# Varying an antibody against peptidoglycan-recognition protein SB2

One loop arginine, contacted by both antibody chains, marks this site on the amidase domain of Drosophila simulans peptidoglycan-recognition protein SB2. Every structure and binding effect described here is computed, not measured.

Target: PVRLIIIHHTVTAPCFNPHQCQLVLRQIRADHMRRKFRDIGYNFLIGGDGRIYEGLGFGIRGEHAPRYNSQSIGIAFIGNFQTGLPPSQMLQAARTLIQIAVQRRQVSPNYSLVGHCQTKATACPG

Starting antibody Fv: VH: QVQLVQSGAEVKKPGASVKVSCKASGYTFTSYPMNWMRQAPGQGLEWMGWINLKIRFTTYADKFQGRVTFTLDTSISTAYMELSRLRSDDTAVYYCARETYLERADASLLDIWGQGTLVTVSS VL: DVVMTQSPLSLPVTLGQPASISCRSSQSLVYSGGNNVLHWYLQKPGQSPQLLIYLASNRASGVPDRFSGSGSGTDFTLKISRVEAEDVGVYYCMQILDSTSTFGQGTKLEIK

Predicted starting complex, target first:
Amino acid sequence: PVRLIIIHHTVTAPCFNPHQCQLVLRQIRADHMRRKFRDIGYNFLIGGDGRIYEGLGFGIRGEHAPRYNSQSIGIAFIGNFQTGLPPSQMLQAARTLIQIAVQRRQVSPNYSLVGHCQTKATACPG
Amino acid sequence: QVQLVQSGAEVKKPGASVKVSCKASGYTFTSYPMNWMRQAPGQGLEWMGWINLKIRFTTYADKFQGRVTFTLDTSISTAYMELSRLRSDDTAVYYCARETYLERADASLLDIWGQGTLVTVSS
Amino acid sequence: DVVMTQSPLSLPVTLGQPASISCRSSQSLVYSGGNNVLHWYLQKPGQSPQLLIYLASNRASGVPDRFSGSGSGTDFTLKISRVEAEDVGVYYCMQILDSTSTFGQGTKLEIK
Repeated sequence: PVRLIIIHHTVTAPCFNPHQCQLVLRQIRADHMRRKFRDIGYNFLIGGDGRIYEGLGFGIRGEHAPRYNSQSIGIAFIGNFQTGLPPSQMLQAARTLIQIAVQRRQVSPNYSLVGHCQTKATACPG
Repeated sequence: QVQLVQSGAEVKKPGASVKVSCKASGYTFTSYPMNWMRQAPGQGLEWMGWINLKIRFTTYADKFQGRVTFTLDTSISTAYMELSRLRSDDTAVYYCARETYLERADASLLDIWGQGTLVTVSS
Repeated sequence: DVVMTQSPLSLPVTLGQPASISCRSSQSLVYSGGNNVLHWYLQKPGQSPQLLIYLASNRASGVPDRFSGSGSGTDFTLKISRVEAEDVGVYYCMQILDSTSTFGQGTKLEIK
């Protein structure tokens, strides 16, 4: 089990149903492939519809936070949340996903939950 | 001026512990992870592990897991490496080094190193 | 762990002649944006290591342009076009791709 959960946001257009969200996932995957990743870099994504979308899933090392990928699960909120919190349904989906991850022993019950900027060797913007 | 200043040389007996300090100046201490390395006499560099000081997340190299502990004192901008149950083959110069993240490259490097601390383990 | 293998381990060089050091990793060091997270350090006699080349090919501040790095994936090379006396020391390649980091064994460059 990994000891760290890292929260991201995709800084993309939001999506509000499975059709839209699957299109956004394909766009993100394509962008990551252009950046020389083997696949989408996040383990899971959360849509504006409050649904959990599987990126790499459990058990596969992500490419979302250098230095931390092998010891973490990357969860990305689909959308741009630089200035505000995601809607409550997205936050609840994230809580549910984390509970599932702990229950399935993919994440240690003593895990740390951090934002992506907290992992960097620079000051974190707001 | 950014620098890392380490504690002085130590002589220890087998079975003891040693705690090496690394005092940072010239930058925001907790914003940069700290790495620890060692170098036995006449040998190459060996990575021991690292700590993200802001979130206190640590990774130890497998070889040292269970014997090494990284701690810090933010009030005096100082990182510590403690190695327990010392053996003669732990004789080495121990280094701390600051890790810097390059935003545009999405990658890290070690840019500032301490001067080294010789730890001698002998009976 | 990623194993880093340098060759040669000992490199005697005549002043003014070129030098070349090889570093091979047991797995690819390519990450986001195609960057190779491979660095070169020089440890001059009696000193701490200092950064020489970062991300395979970029010279650190103050490093003379006679030093150059190349390679990608698993094979990397450090070259010195004309060796000077101040270049004496041990050269290390280092990977820092994920949760652990490793150094190559070191290449001792000496003037013969």

The prefixes H: and L: mark the binder's heavy and light chains. Target residues, such as that arginine, R67, have no prefix. Numbering is sequential along each chain.

## Round 1: H:N52Y, H:T58E and H:Y101S

H:N52 hydrogen-bonds to Y68, the H:T58 backbone bonds to R3, and H:Y101 rests against K120 and A121. The triple mutant is predicted to grip the target about as tightly as the start, which remains the running best.

H:Y52 and H:S101 bond to the backbones of K120 and A121 respectively, while H:E58 keeps the R3 bond. Gains and losses may cancel.

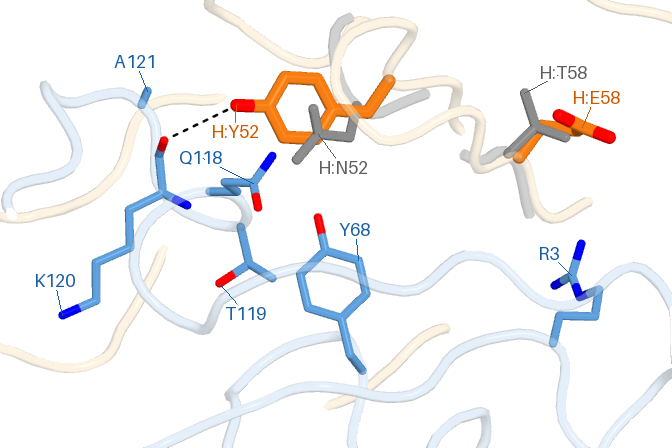
H:N52Y and H:T58E near R3, Y68 and K120, with old side chains gray, new ones orange and target residues blue. Dashes in these pictures mark polar contacts in a single prediction; the text counts only contacts that most of the models share.

## Round 2: H:S31D, H:K54R and L:S99A

H:S31 shares a backbone hydrogen bond with T122, H:K54 grazes Q118 and T122, and L:S99 contacts S70 and Q71. The predicted outcome is a slight improvement, and all three mutations carry forward.

H:R54 bonds to the backbones of C117, Q118 and K120, whereas H:D31 has no steady contact and L:A99 keeps only Q71. Arginine's several hydrogen-bond donors plausibly help, but this round cannot apportion credit.

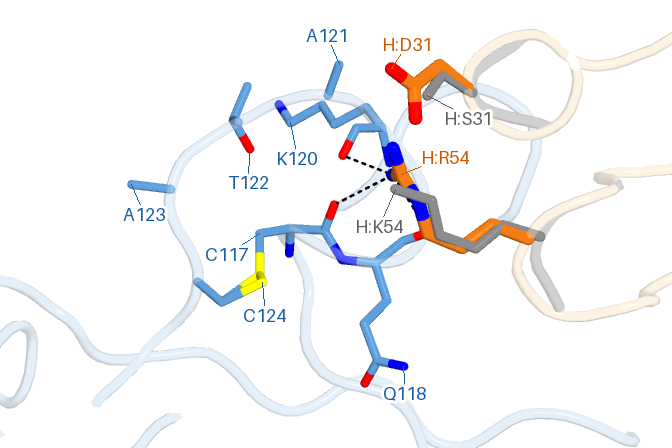
H:K54R and H:S31D beside C117, Q118, K120 and T122.

## Round 3: L:G33Y

L:G33, in CDR-L1, meets R35 backbone to backbone. With L:G33Y in place, the modelled binder appears to slightly outbind the running best, and replaces it.

Tyrosine keeps that bond and adds packing and another hydrogen bond to R35, which also gains a salt bridge with H:D106. The ring may steady the flexible arginine among its partners.

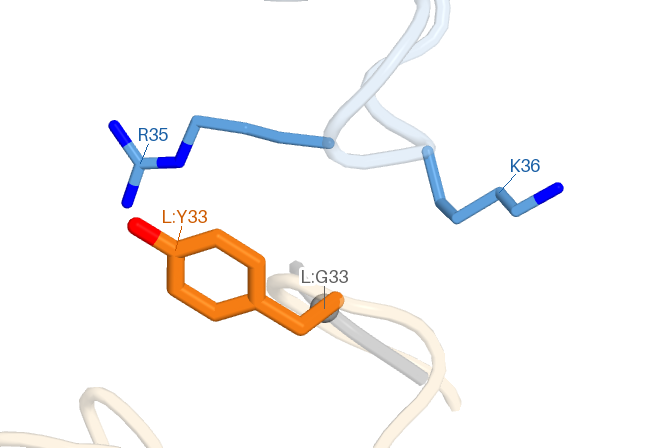
L:G33Y beside R35 and K36.

## Round 4: H:E99Q, H:S108E and L:Y33E

In CDR-H3, H:E99 forms a salt bridge with R67 and H:S108 brushes it, while L:Y33 holds R35. This form is predicted to grip less tightly and is dropped.

H:Q99 offers R67 only a hydrogen bond, H:E108 packs against it, and L:E33 pairs with R35's charge. Losing the R67 salt bridge or the tyrosine ring could outweigh these additions.

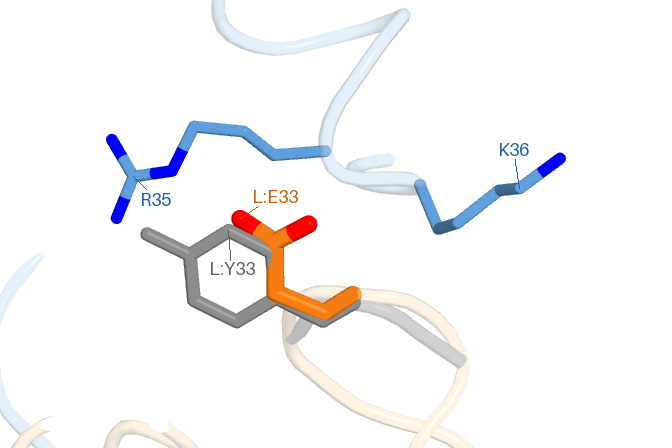
L:Y33E beside R35 and K36.

## Round 5: H:E99D, H:D106G and L:A99T

H:E99 pairs with R67, H:D106 contacts R35 and P66, and L:A99 touches Q71. The computed outcome is a decline, so the running best stands.

L:T99 adds contacts with R67, Y68 and S70. However, the shorter H:D99 keeps its salt bridge without the packing, and H:G106 cannot pair with R35. Either loss might be responsible.

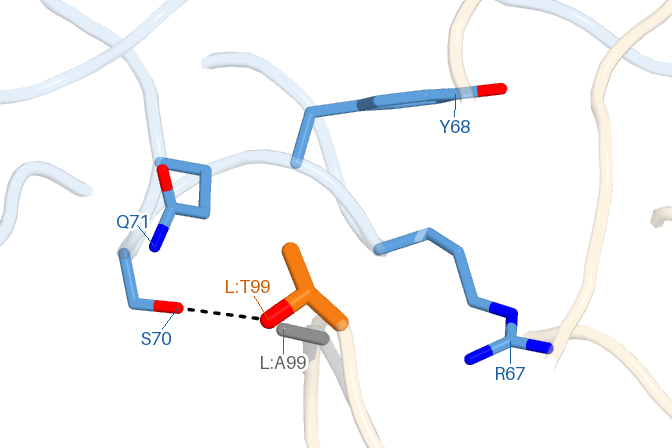
L:A99T among R67, Y68, S70 and Q71.

## Round 6: H:P33T

H:P33, in CDR-H1, has no steady target contact at this stage. With H:P33T in place, the binder is predicted to edge past the running best, and the mutation stays.

Threonine only grazes Y68 and A121, while H:N52 gains a bond to the Q118 backbone. Replacing rigid proline may let neighbouring loops settle differently.

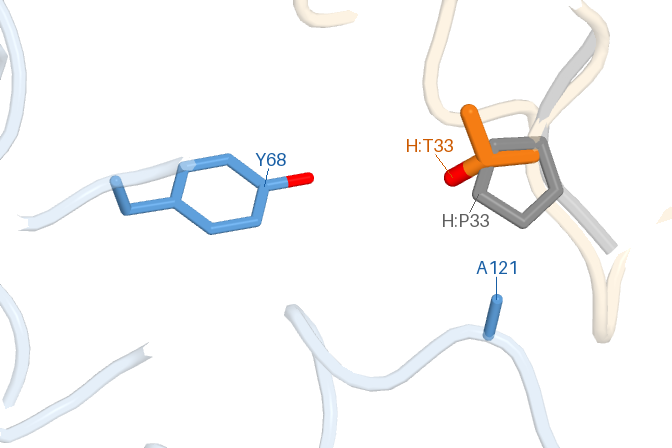
H:P33T near Y68 and A121.

## Round 7: H:D106Y

H:D106 forms a salt bridge with R35 and leans on P66. The H:D106Y form is expected to grip less tightly and is set aside.

Tyrosine lies against target H64 and P66 and bonds to the backbones of H64 and A65. These contacts apparently cannot replace the charge pairing with R35.

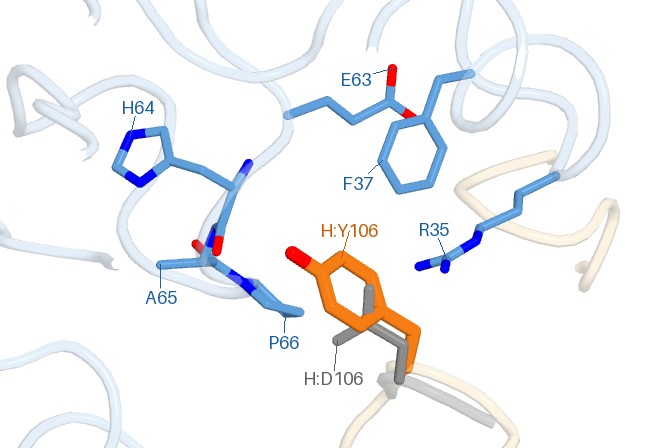
H:D106Y among target residues R35, H64, A65 and P66.

## Round 8: H:T33I

H:T33 lightly touches Y68 and A121. Changing it to isoleucine brings a predicted decline in binding, so threonine stays.

Isoleucine packs against A121, but H:Y32 loses its contact there and H:N52 its Q118 bond. The position seems to suit a small polar side chain better than a larger hydrophobic one.

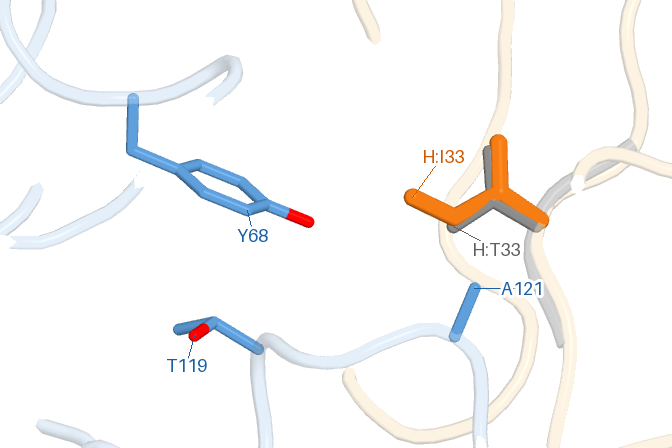
H:T33I near Y68, T119 and A121.

## Round 9: H:R54F

H:R54, in CDR-H2, now bonds to the backbones of C117, Q118, K120 and T122. With H:R54F in place, the modelled binder underperforms the running best, which keeps arginine.

Phenylalanine retains only packing against Q118. The target's backbone carbonyls probably call for hydrogen-bond donors, which this ring lacks.

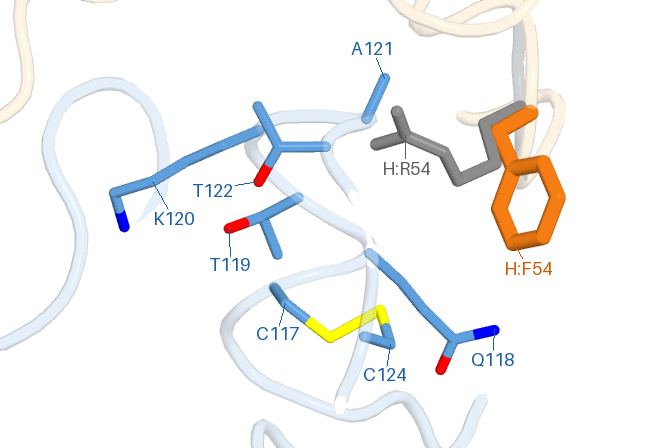
H:R54F beside C117, Q118, K120 and T122.

## Round 10: H:M34I

H:M34, in CDR-H1, makes no lasting target contact. The H:M34I form is predicted to grip about as tightly and is not adopted.

Isoleucine also stays clear of the target, which probably explains the tie.

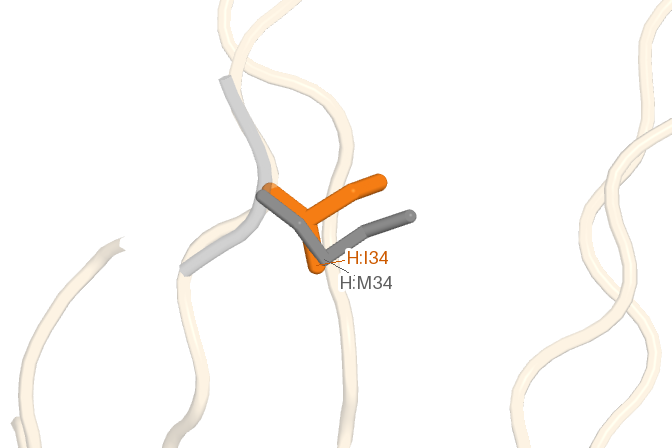
H:M34I, with no target residue close enough to draw.

## Round 11: L:I96M

L:I96, in CDR-L3, rests against R67. With methionine substituted, the computed outcome is essentially no change, and isoleucine remains.

Methionine also packs against R67, suggesting that either hydrophobic side chain serves.

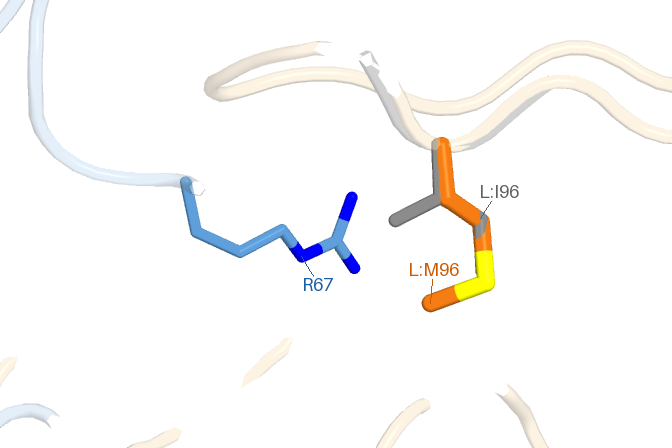
L:I96M beside R67.

## Round 12: H:E99M

H:E99 both packs against R67 and pairs with its charge. With H:E99M in place, the binder is predicted to fall far below the running best, and the mutation is discarded.

Methionine preserves the packing, but the salt bridge disappears, as does H:N35's bond to R67. An arginine so surrounded by the binder probably needs a countercharge, which also fits the decline in round 4.

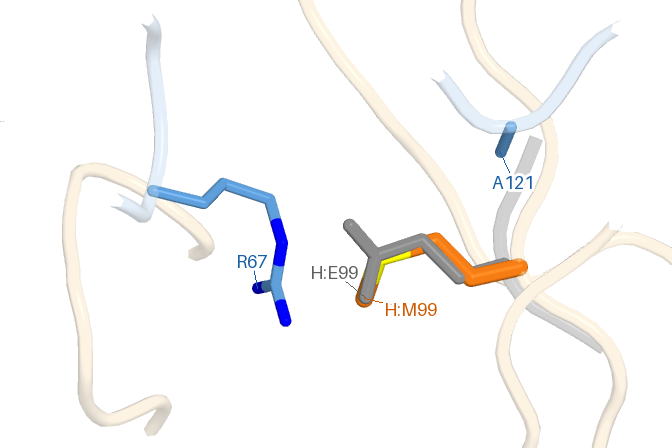
H:E99M near R67 and A121.

## Round 13: L:Y33S

L:Y33 holds R35 through both backbone and side chain. The L:Y33S form is predicted to grip less tightly, so tyrosine stays.

Serine, like glycine, makes only the backbone bond, and R35 loses its links to H:D106 and L:S32. This supports the idea that tyrosine organizes the cluster.

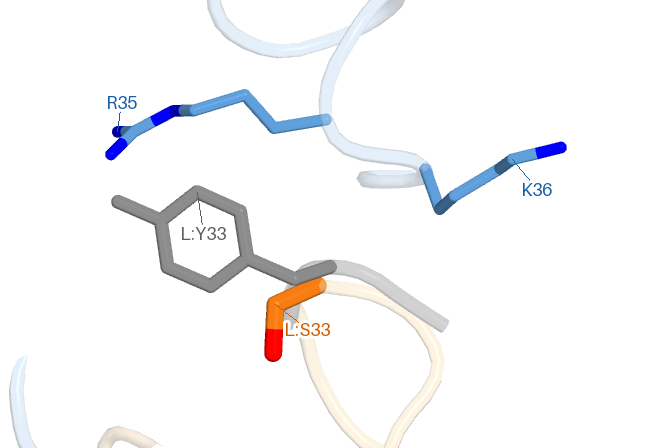
L:Y33S beside R35 and K36.

## Round 14: H:S108N

H:S108 currently has no persistent target contact. The predicted outcome of H:S108N is an improvement, giving a new running best.

Asparagine merely brushes P66, R67 and A121, so the contacts do not explain the gain.

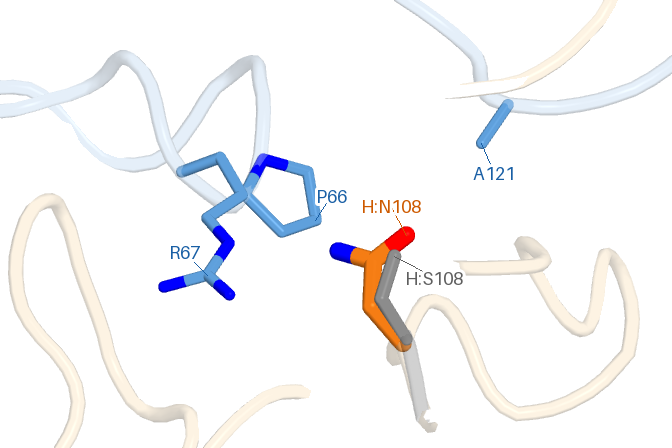
H:S108N near P66, R67 and A121.

## Round 15: L:T100V

L:T100, in CDR-L3, just reaches R67. With L:T100V in place, the modelled binder appears to match the running best, which stays unchanged.

The similarly shaped valine touches R67 just as lightly, so threonine's hydroxyl probably contributes little.

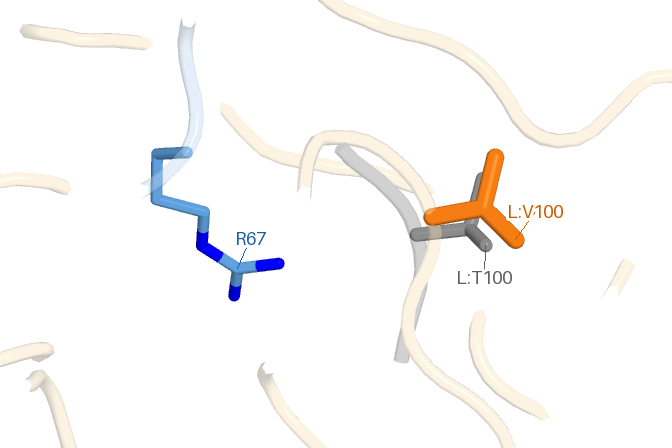
L:T100V near R67.

## What this target wants from a binder

The overall best design carries H:S31D, H:P33T, H:K54R, H:S108N, L:G33Y and L:S99A, and is predicted to bind far better than the start.

Final design: VH: QVQLVQSGAEVKKPGASVKVSCKASGYTFTDYTMNWMRQAPGQGLEWMGWINLRIRFTTYADKFQGRVTFTLDTSISTAYMELSRLRSDDTAVYYCARETYLERADANLLDIWGQGTLVTVSS VL: DVVMTQSPLSLPVTLGQPASISCRSSQSLVYSYGNNVLHWYLQKPGQSPQLLIYLASNRASGVPDRFSGSGSGTDFTLKISRVEAEDVGVYYCMQILDATSTFGQGTKLEIK

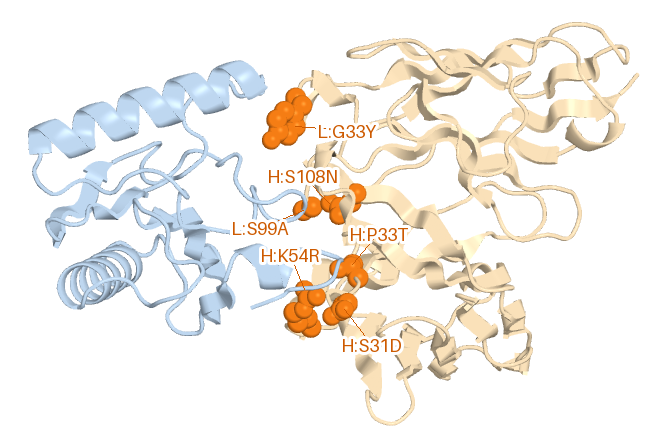
The final complex, with the target pale blue, the binder pale orange and side chains that differ from the start as orange spheres.

The predictions favor glutamate at H:99 opposite R67, surrounded by packing from H:W50 and a hydrophobic L:96. At R35 they favor tyrosine at L:33 and aspartate at H:106, and along the backbone from C117 to T122, the hydrogen-bond donors of H:R54. At the lightly touching positions, they prefer the compact, polar H:T33 and H:N108.

They disfavor hydrophobic bulk at H:33, a small residue at L:33, and trading the charged side chains at H:54, H:106 and especially H:99 for hydrophobic or aromatic ones, even when packing survives.